Substitutions in a nanobody against a lipocalin-like protein

The target was a lipocalin-like protein from Christiangramia. Its site combined β-strands bearing hydrophobic and aromatic side chains with neighbouring loops, one rich in glycine and another carrying isoleucine and glutamate.

Target sequence: MRKLIILFVASIFLSSCSSSDDSLLIVDLTVDSLSGTWKMTDAYVSPGGETTWQTVENGREYTFSPNGNFNATQDECPTGTYNLDLDENTLSFTCTNDTESMRSFRVVSITESEMEISYIGCIEACIYRYRKQ

Starting nanobody: QVKLQESGGGLVQPGESLTLSCAVSVRLDILRSVGWYRQAPGKQREMVASISRSGRTNYLDSVKGRFTVSRDNTKNTVKLQMNSLKPEDTAIYYCNALVEENYNFDHYWGQGTQVTVSS

Numbering ran sequentially along each chain, not by an antibody scheme. Binding was never measured; all structures and outcomes here came from computational prediction.

At the start, the binder's CDR1 reached the target backbone through R32, and its CDR2 met target I123 and E124. In CDR3, binder Y103 and F105 lay against the strands. Each mutant was made from the working design, the best nanobody up to that point, and compared with it.

1. With V to T at position 34, E to V at position 100 and F to E at position 105, predicted binding was stronger than for the starting design. Binder F105 had rested against target Y119, C122, C126 and Y128. The glutamate still touched both tyrosines, hydrogen-bonded to Y128 and formed a salt bridge with target R103, plausibly suiting an aromatic patch with a charged rim. Binder V100 only grazed the target and T34 made no lasting contact, though neither could be excluded as a contributor. This mutant became the working design.

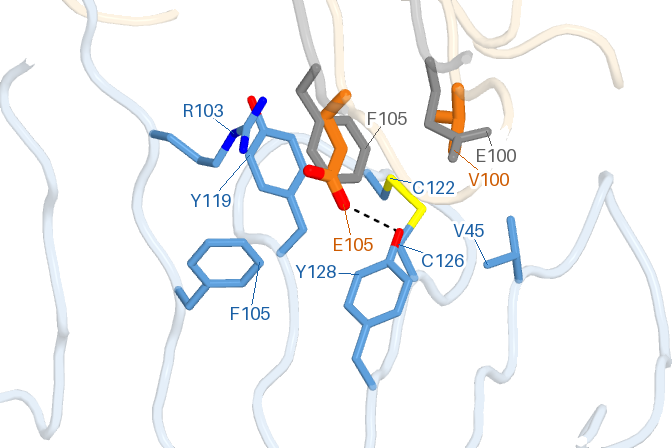
F to E at position 105 and E to V at position 100 near target R103, Y119 and Y128, with old side chains gray, new ones orange and target residues blue. Only one of the repeated predictions is pictured each time, with dashes for its possible hydrogen bonds; the discussion ignores those that don't recur across predictions.

2. R to Y at position 32 with N to K at position 58 was a probable improvement in predicted binding. Like the arginine, binder Y32 hydrogen-bonded to the backbone of target S46 and A125, but it also lay against target S46, P47, C122 and C126. A ring offers a broad face to such a surface. In CDR2, K58 touched target I123 as the asparagine had, and binder R56 gained a salt bridge with target E124. Both substitutions were carried forward.

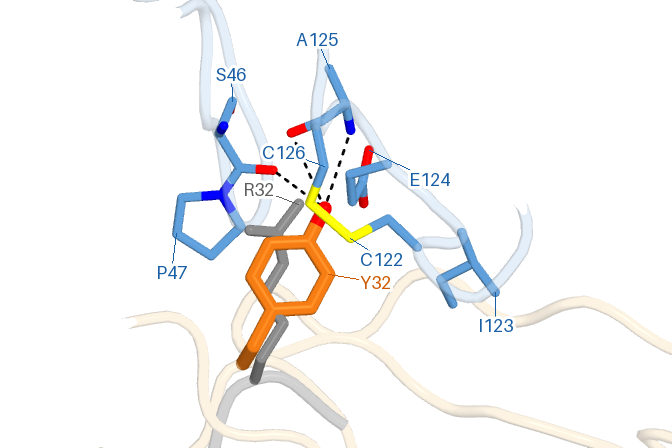
R to Y at position 32, with target S46, P47, C122, A125 and C126.

3. With Y to E at position 32 and Y to F at position 103, the mutant ranked below the working design in predicted binding. Binder E32 still touched target C122 and C126 but lost P47 and the backbone hydrogen bonds. Binder F103 kept the tyrosine's contacts, including target M40, A43, V56 and Y128, so position 32 seemed the likelier cause.

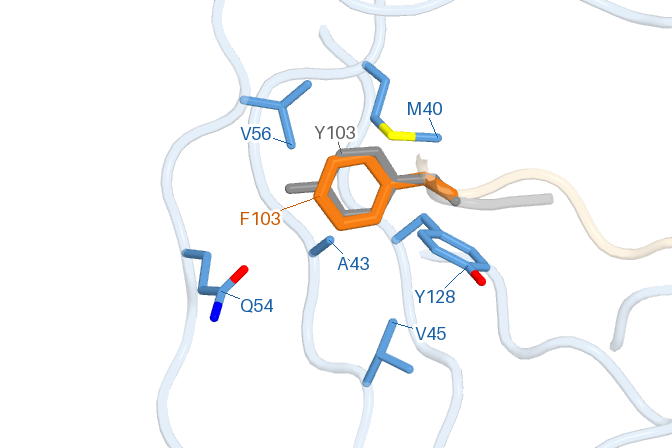
Y to F at position 103, with target M40, A43, V56 and Y128.

4. S to L at position 50, E to I at position 105 and H to Y at position 107 greatly weakened predicted binding. The mutant could not be placed reliably, so its contacts were unknown. Isoleucine could not have kept the salt bridge to target R103, and the larger residues might have crowded target I123 and Y119.

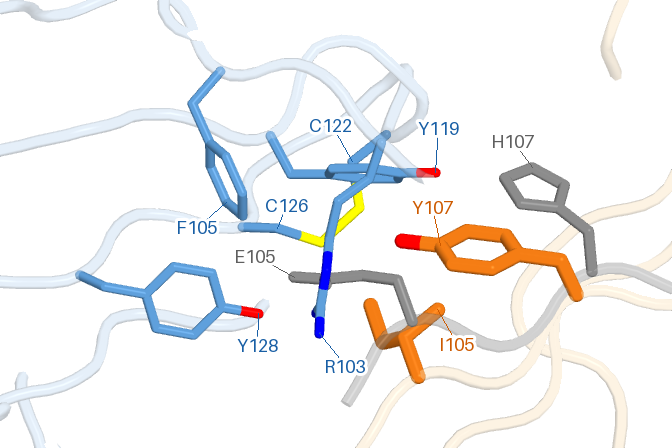
E to I at position 105 and H to Y at position 107, overlaid on the earlier pose near target R103, Y119 and Y128.

5. With I to V at position 51 and S to N at position 52, predicted binding was weaker than for the working design. Either residue at position 51 only brushed target I123. Binder N52 retained the hydrogen bond to target E124 but lost the serine's close fit against I123 and E124, and binder S54 lost its own bond to E124. Asparagine perhaps fitted this loop less well.

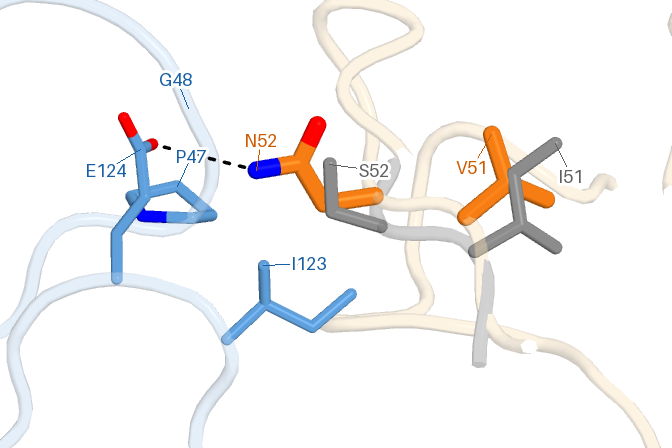
S to N at position 52 and I to V at position 51, with target I123 and E124.

6. Y to N at position 103 with E to V at position 105 was a probable major impairment of predicted binding. No dependable arrangement of the complex emerged. The pair removed both the ring covering target M40, A43, V56 and Y128 and the charge facing target R103, and either loss might have unseated CDR3.

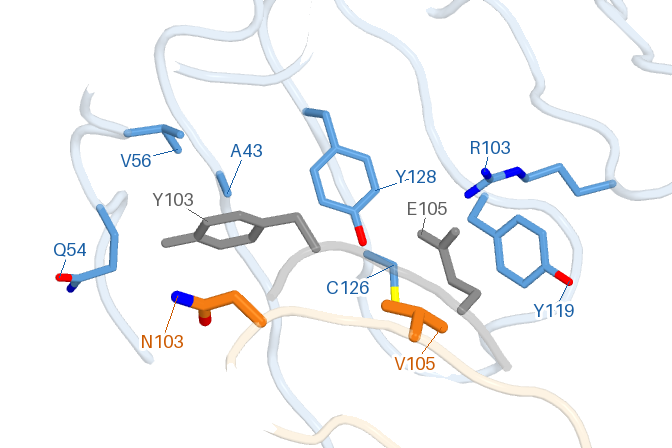
Y to N at position 103 and E to V at position 105, overlaid on the earlier pose near target A43, V56, R103 and Y128.

7. With E to F at position 105 and H to A at position 107, the mutant ranked far below the working design in predicted binding. Its placement was again uncertain. Neither new side chain could hydrogen-bond, whereas binder E105 and H107 had bonded to target Y128 and Y119, respectively. These tyrosines seemed to favor polar partners.

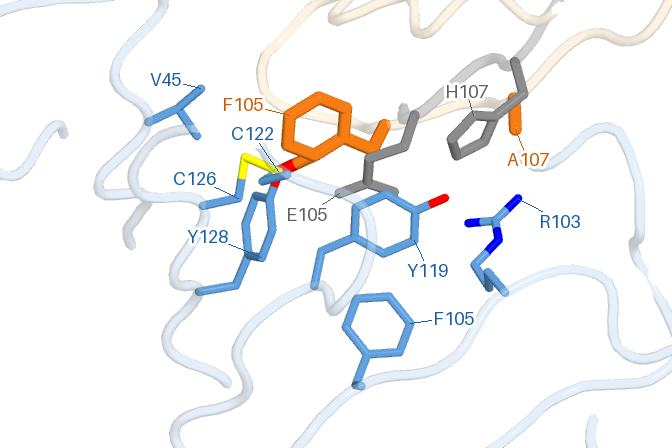
E to F at position 105 and H to A at position 107, with target R103, Y119 and Y128.

8. Y to F at position 32, N to R at position 104 and E to F at position 105 weakened predicted binding. Binder F32 still covered target P47, C122 and C126 but, lacking a hydroxyl, made no bonds to the target backbone. Binder R104 traded a hydrogen bond to target R60 for a salt bridge with target E76, while binder F105 gave up the bridge to target R103. The new charge pair apparently did not repay the losses.

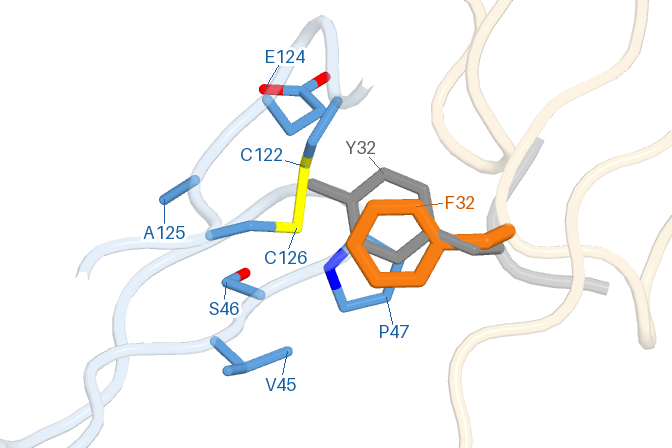
Y to F at position 32, with target V45, S46, P47, C122 and C126.

9. With Y to R at position 32, K to L at position 58 and E to F at position 105, predicted binding was much weaker than for the working design. Binder R32 kept the backbone bonds but lost contact with target P47 and C126. Binder F105 touched target R103 without a charge to pair with it. Binder L58 met target I123 as the lysine had, which pointed toward the other substitutions.

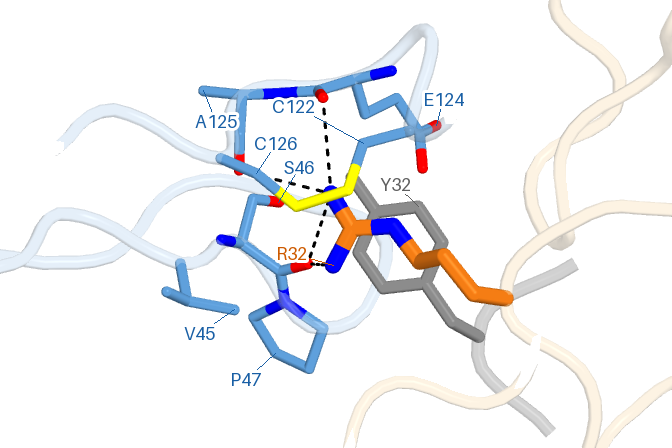
Y to R at position 32, with target S46, P47, C122, A125 and C126.

10. Y to R at position 32 with E to F at position 105 was a probable severe setback for predicted binding. A large drop therefore did not require changing position 58. Binder R32 offered only its backbone hydrogen bonds, binder F105 only nonpolar contact, and binder R56 lost its salt bridge with target E124. Hydrogen bonds from position 32 seemed insufficient to hold the interface.

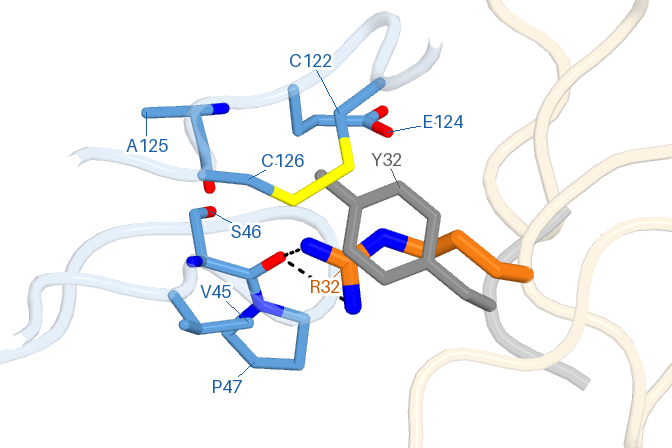
Y to R at position 32, with target S46, P47, A125 and C126.

11. With Y to R at position 32 and E to Y at position 105, the mutant fell far below the working design in predicted binding. No trustworthy pose was available to explain why. Tyrosine at position 105 could in principle hydrogen-bond, but it lacked the charge for target R103, and the ring at position 32 was also gone.

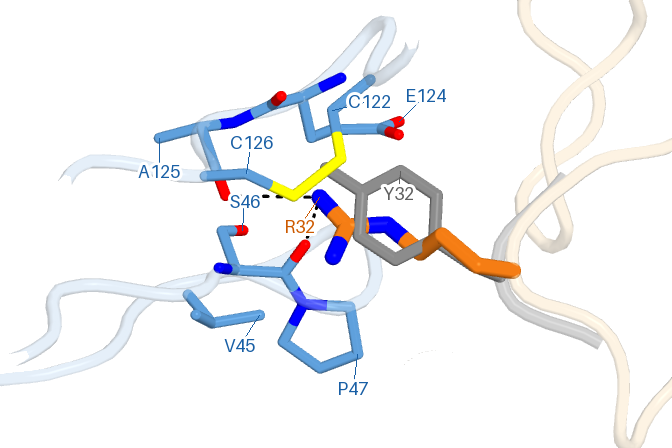
Y to R at position 32, with target V45, S46, P47 and C122.

12. Y to V at position 32 with R to N at position 56 weakened predicted binding. Binder V32 scarcely reached target P47 and C122, suggesting that hydrophobicity without length was not enough. Binder N56 stayed against target E124 but replaced the salt bridge with a neutral hydrogen bond.

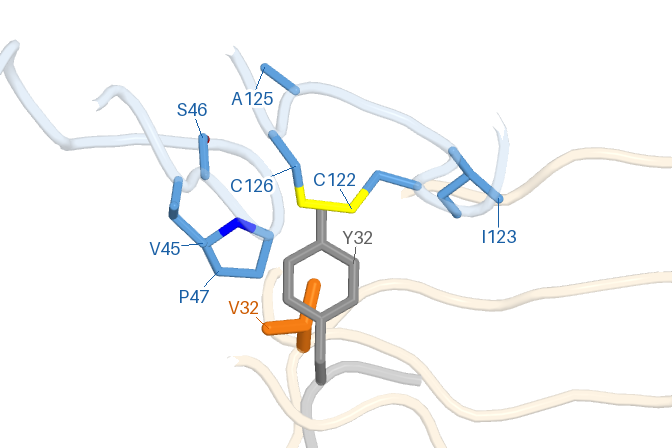
Y to V at position 32, with target S46, P47, C122 and C126.

13. With Y to N at position 32, I to R at position 51 and E to L at position 105, predicted binding was far weaker than for the working design. Binder N32 only skimmed the surface the ring had covered, and R51 stayed peripheral. Binder L105 touched target F105, Y119 and Y128 but made no polar bonds. Binder Y103 also lost its hold on target R60 and Y128, suggesting a wider loosening of CDR3.

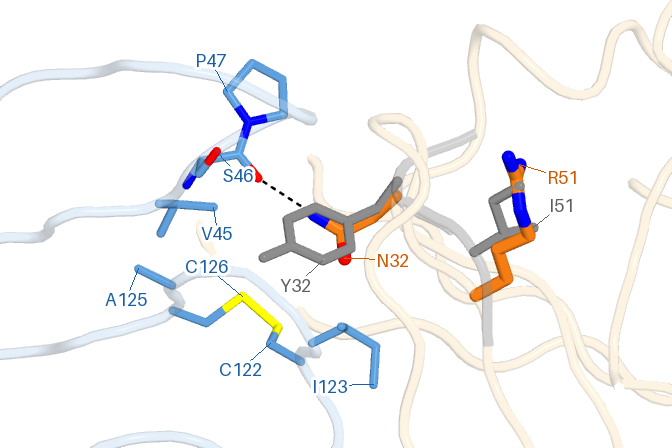
Y to N at position 32 and I to R at position 51, with target S46, C122, I123 and C126.

14. Y to R at position 32 with S to R at position 50 was a probable large impairment of predicted binding. Binder R32 bonded to the backbone of target S46, E124 and A125, and binder R50 to that of target G121. However, the ring's contacts vanished, and binder S52 and R53 lost their close fit with target E124 and P47, respectively. Extra hydrogen bonds apparently could not replace snug contact, even with binder E105 intact.

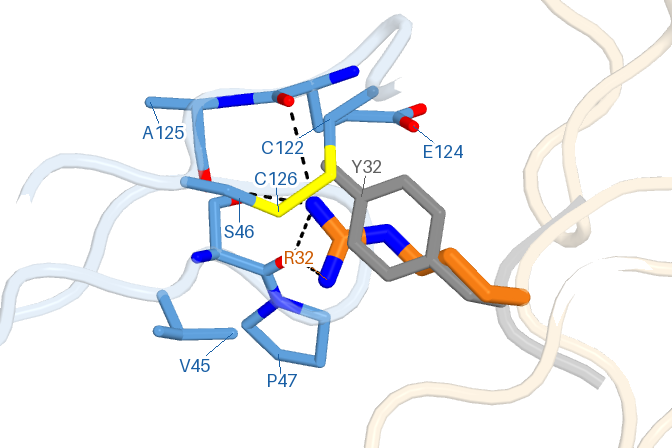
Y to R at position 32, with target S46, P47, E124 and A125.

15. With S to T at position 52 and S to R at position 54, the mutant ranked above the working design in predicted binding. Both serines had hydrogen-bonded to target E124. Binder T52 instead bonded to the backbone of target P47 and touched P47 and I123, while binder R54 lay against P47 and bonded to the backbone of target G48. Binder R56 still paired with target E124, so CDR2 gripped both loops, a plausible source of the gain. This mutant became the working design.

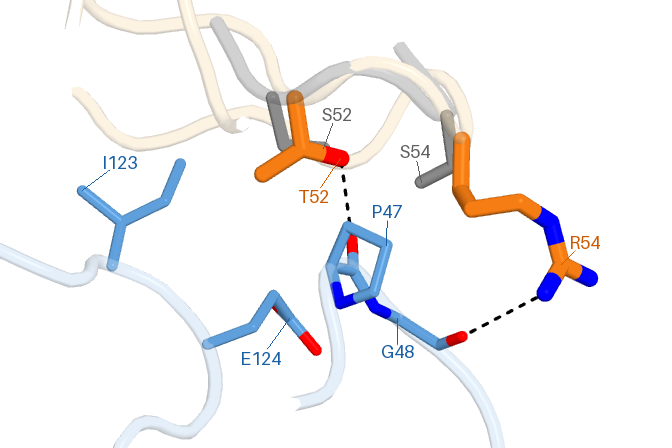
S to T at position 52 and S to R at position 54, with target P47, G48, I123 and E124.

16. I to Q at position 51 with T to S at position 52 weakened predicted binding. Binder Q51 remained marginal to the interface, while S52 returned to target E124 and left target P47. Threonine's methyl group may have helped seat it between the loops, although an effect of position 51 on the nanobody's fold remained possible.

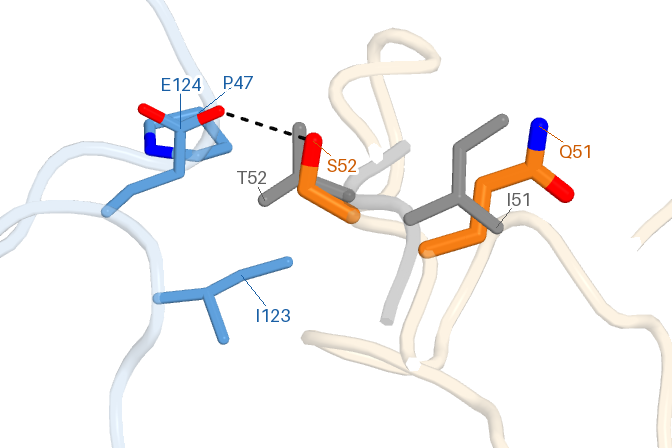
T to S at position 52 and I to Q at position 51, with target P47, I123 and E124.

17. With Y to I at position 32, R to K at position 54 and D to L at position 106, predicted binding was much weaker than for the working design. Binder I32 made only glancing contact and no backbone bonds. Binder K54 bonded to target P47 through its main chain, but the bond to target G48 was lost, and binder T52 left P47. Binder L106 removed a like charge near target E76, yet any benefit was apparently outweighed.

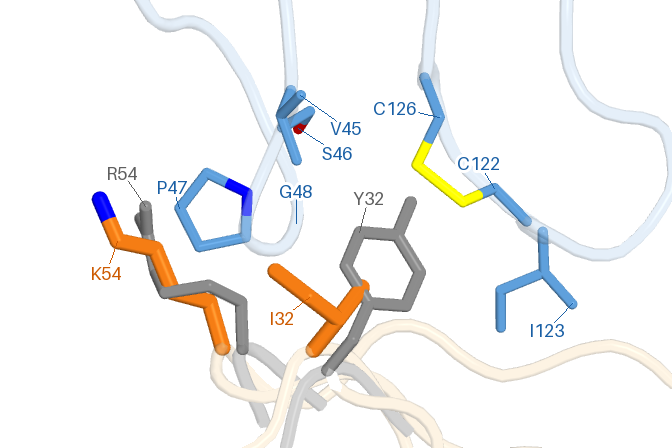
Y to I at position 32 and R to K at position 54, with target V45, S46, P47 and G48.

18. T to K at position 52 with R to M at position 53 was a probable major loss of predicted binding. Binder K52 gained a salt bridge with target E124 but gave up the threonine's bond to target P47 and contact with I123. Binder M53 stayed against P47. However, binder Y32 lost contact with P47 and binder R54 its bond to target G48, suggesting that the long lysine disturbed its neighbours.

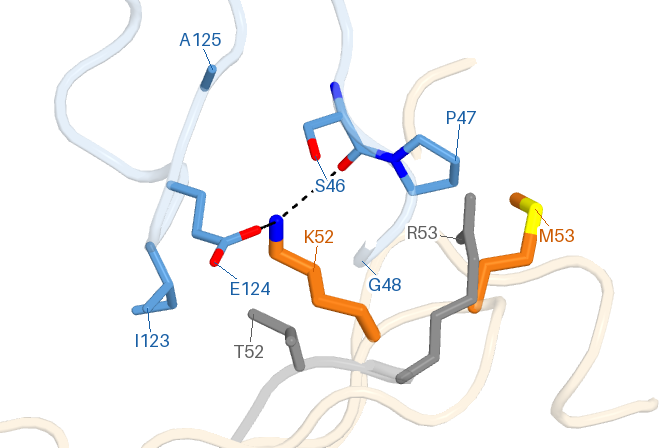
T to K at position 52 and R to M at position 53, with target P47, G48, I123 and E124.

The best design overall was mutant 15, which combined its own substitutions with those of mutants 1 and 2. Its predicted binding ranked far above the start, and its interface was modelled with confidence.

Final nanobody: QVKLQESGGGLVQPGESLTLSCAVSVRLDILYSTGWYRQAPGKQREMVASITRRGRTKYLDSVKGRFTVSRDNTKNTVKLQMNSLKPEDTAIYYCNALVVENYNEDHYWGQGTQVTVSS

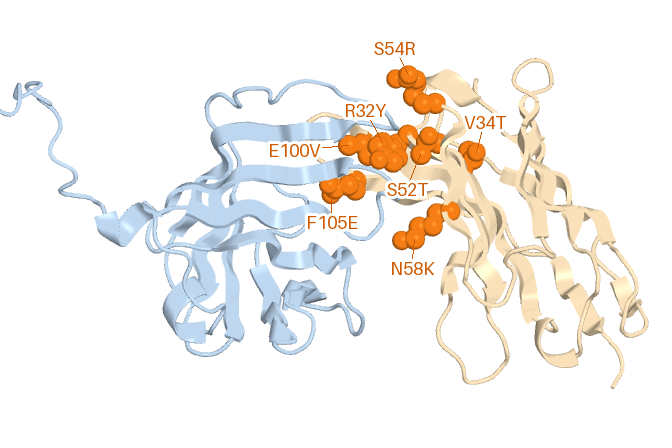
The whole final complex, with the target pale blue, the binder pale orange and side chains that differ from the start as orange spheres.

No substitution was tested alone, so the preferences below were inferences. At binder position 32, the predictions favored tyrosine, whose ring covered target P47, C122 and C126 while its hydroxyl could reach the backbone. At position 105 they favored glutamate, pairing with target R103 and Y128. They also favored keeping an aromatic ring at position 103 over target M40, A43, V56 and Y128, and a hydrogen-bonding partner for target Y119 at position 107.

In CDR2, the predictions favored a compact threonine at position 52 between target P47 and I123, arginine at position 54 toward target G48, and arginine at position 56 against target E124. They argued against short or charged residues at position 32, hydrophobic or aromatic residues at position 105, long side chains at positions 50 and 52, and new polar bonds gained at the expense of a close fit.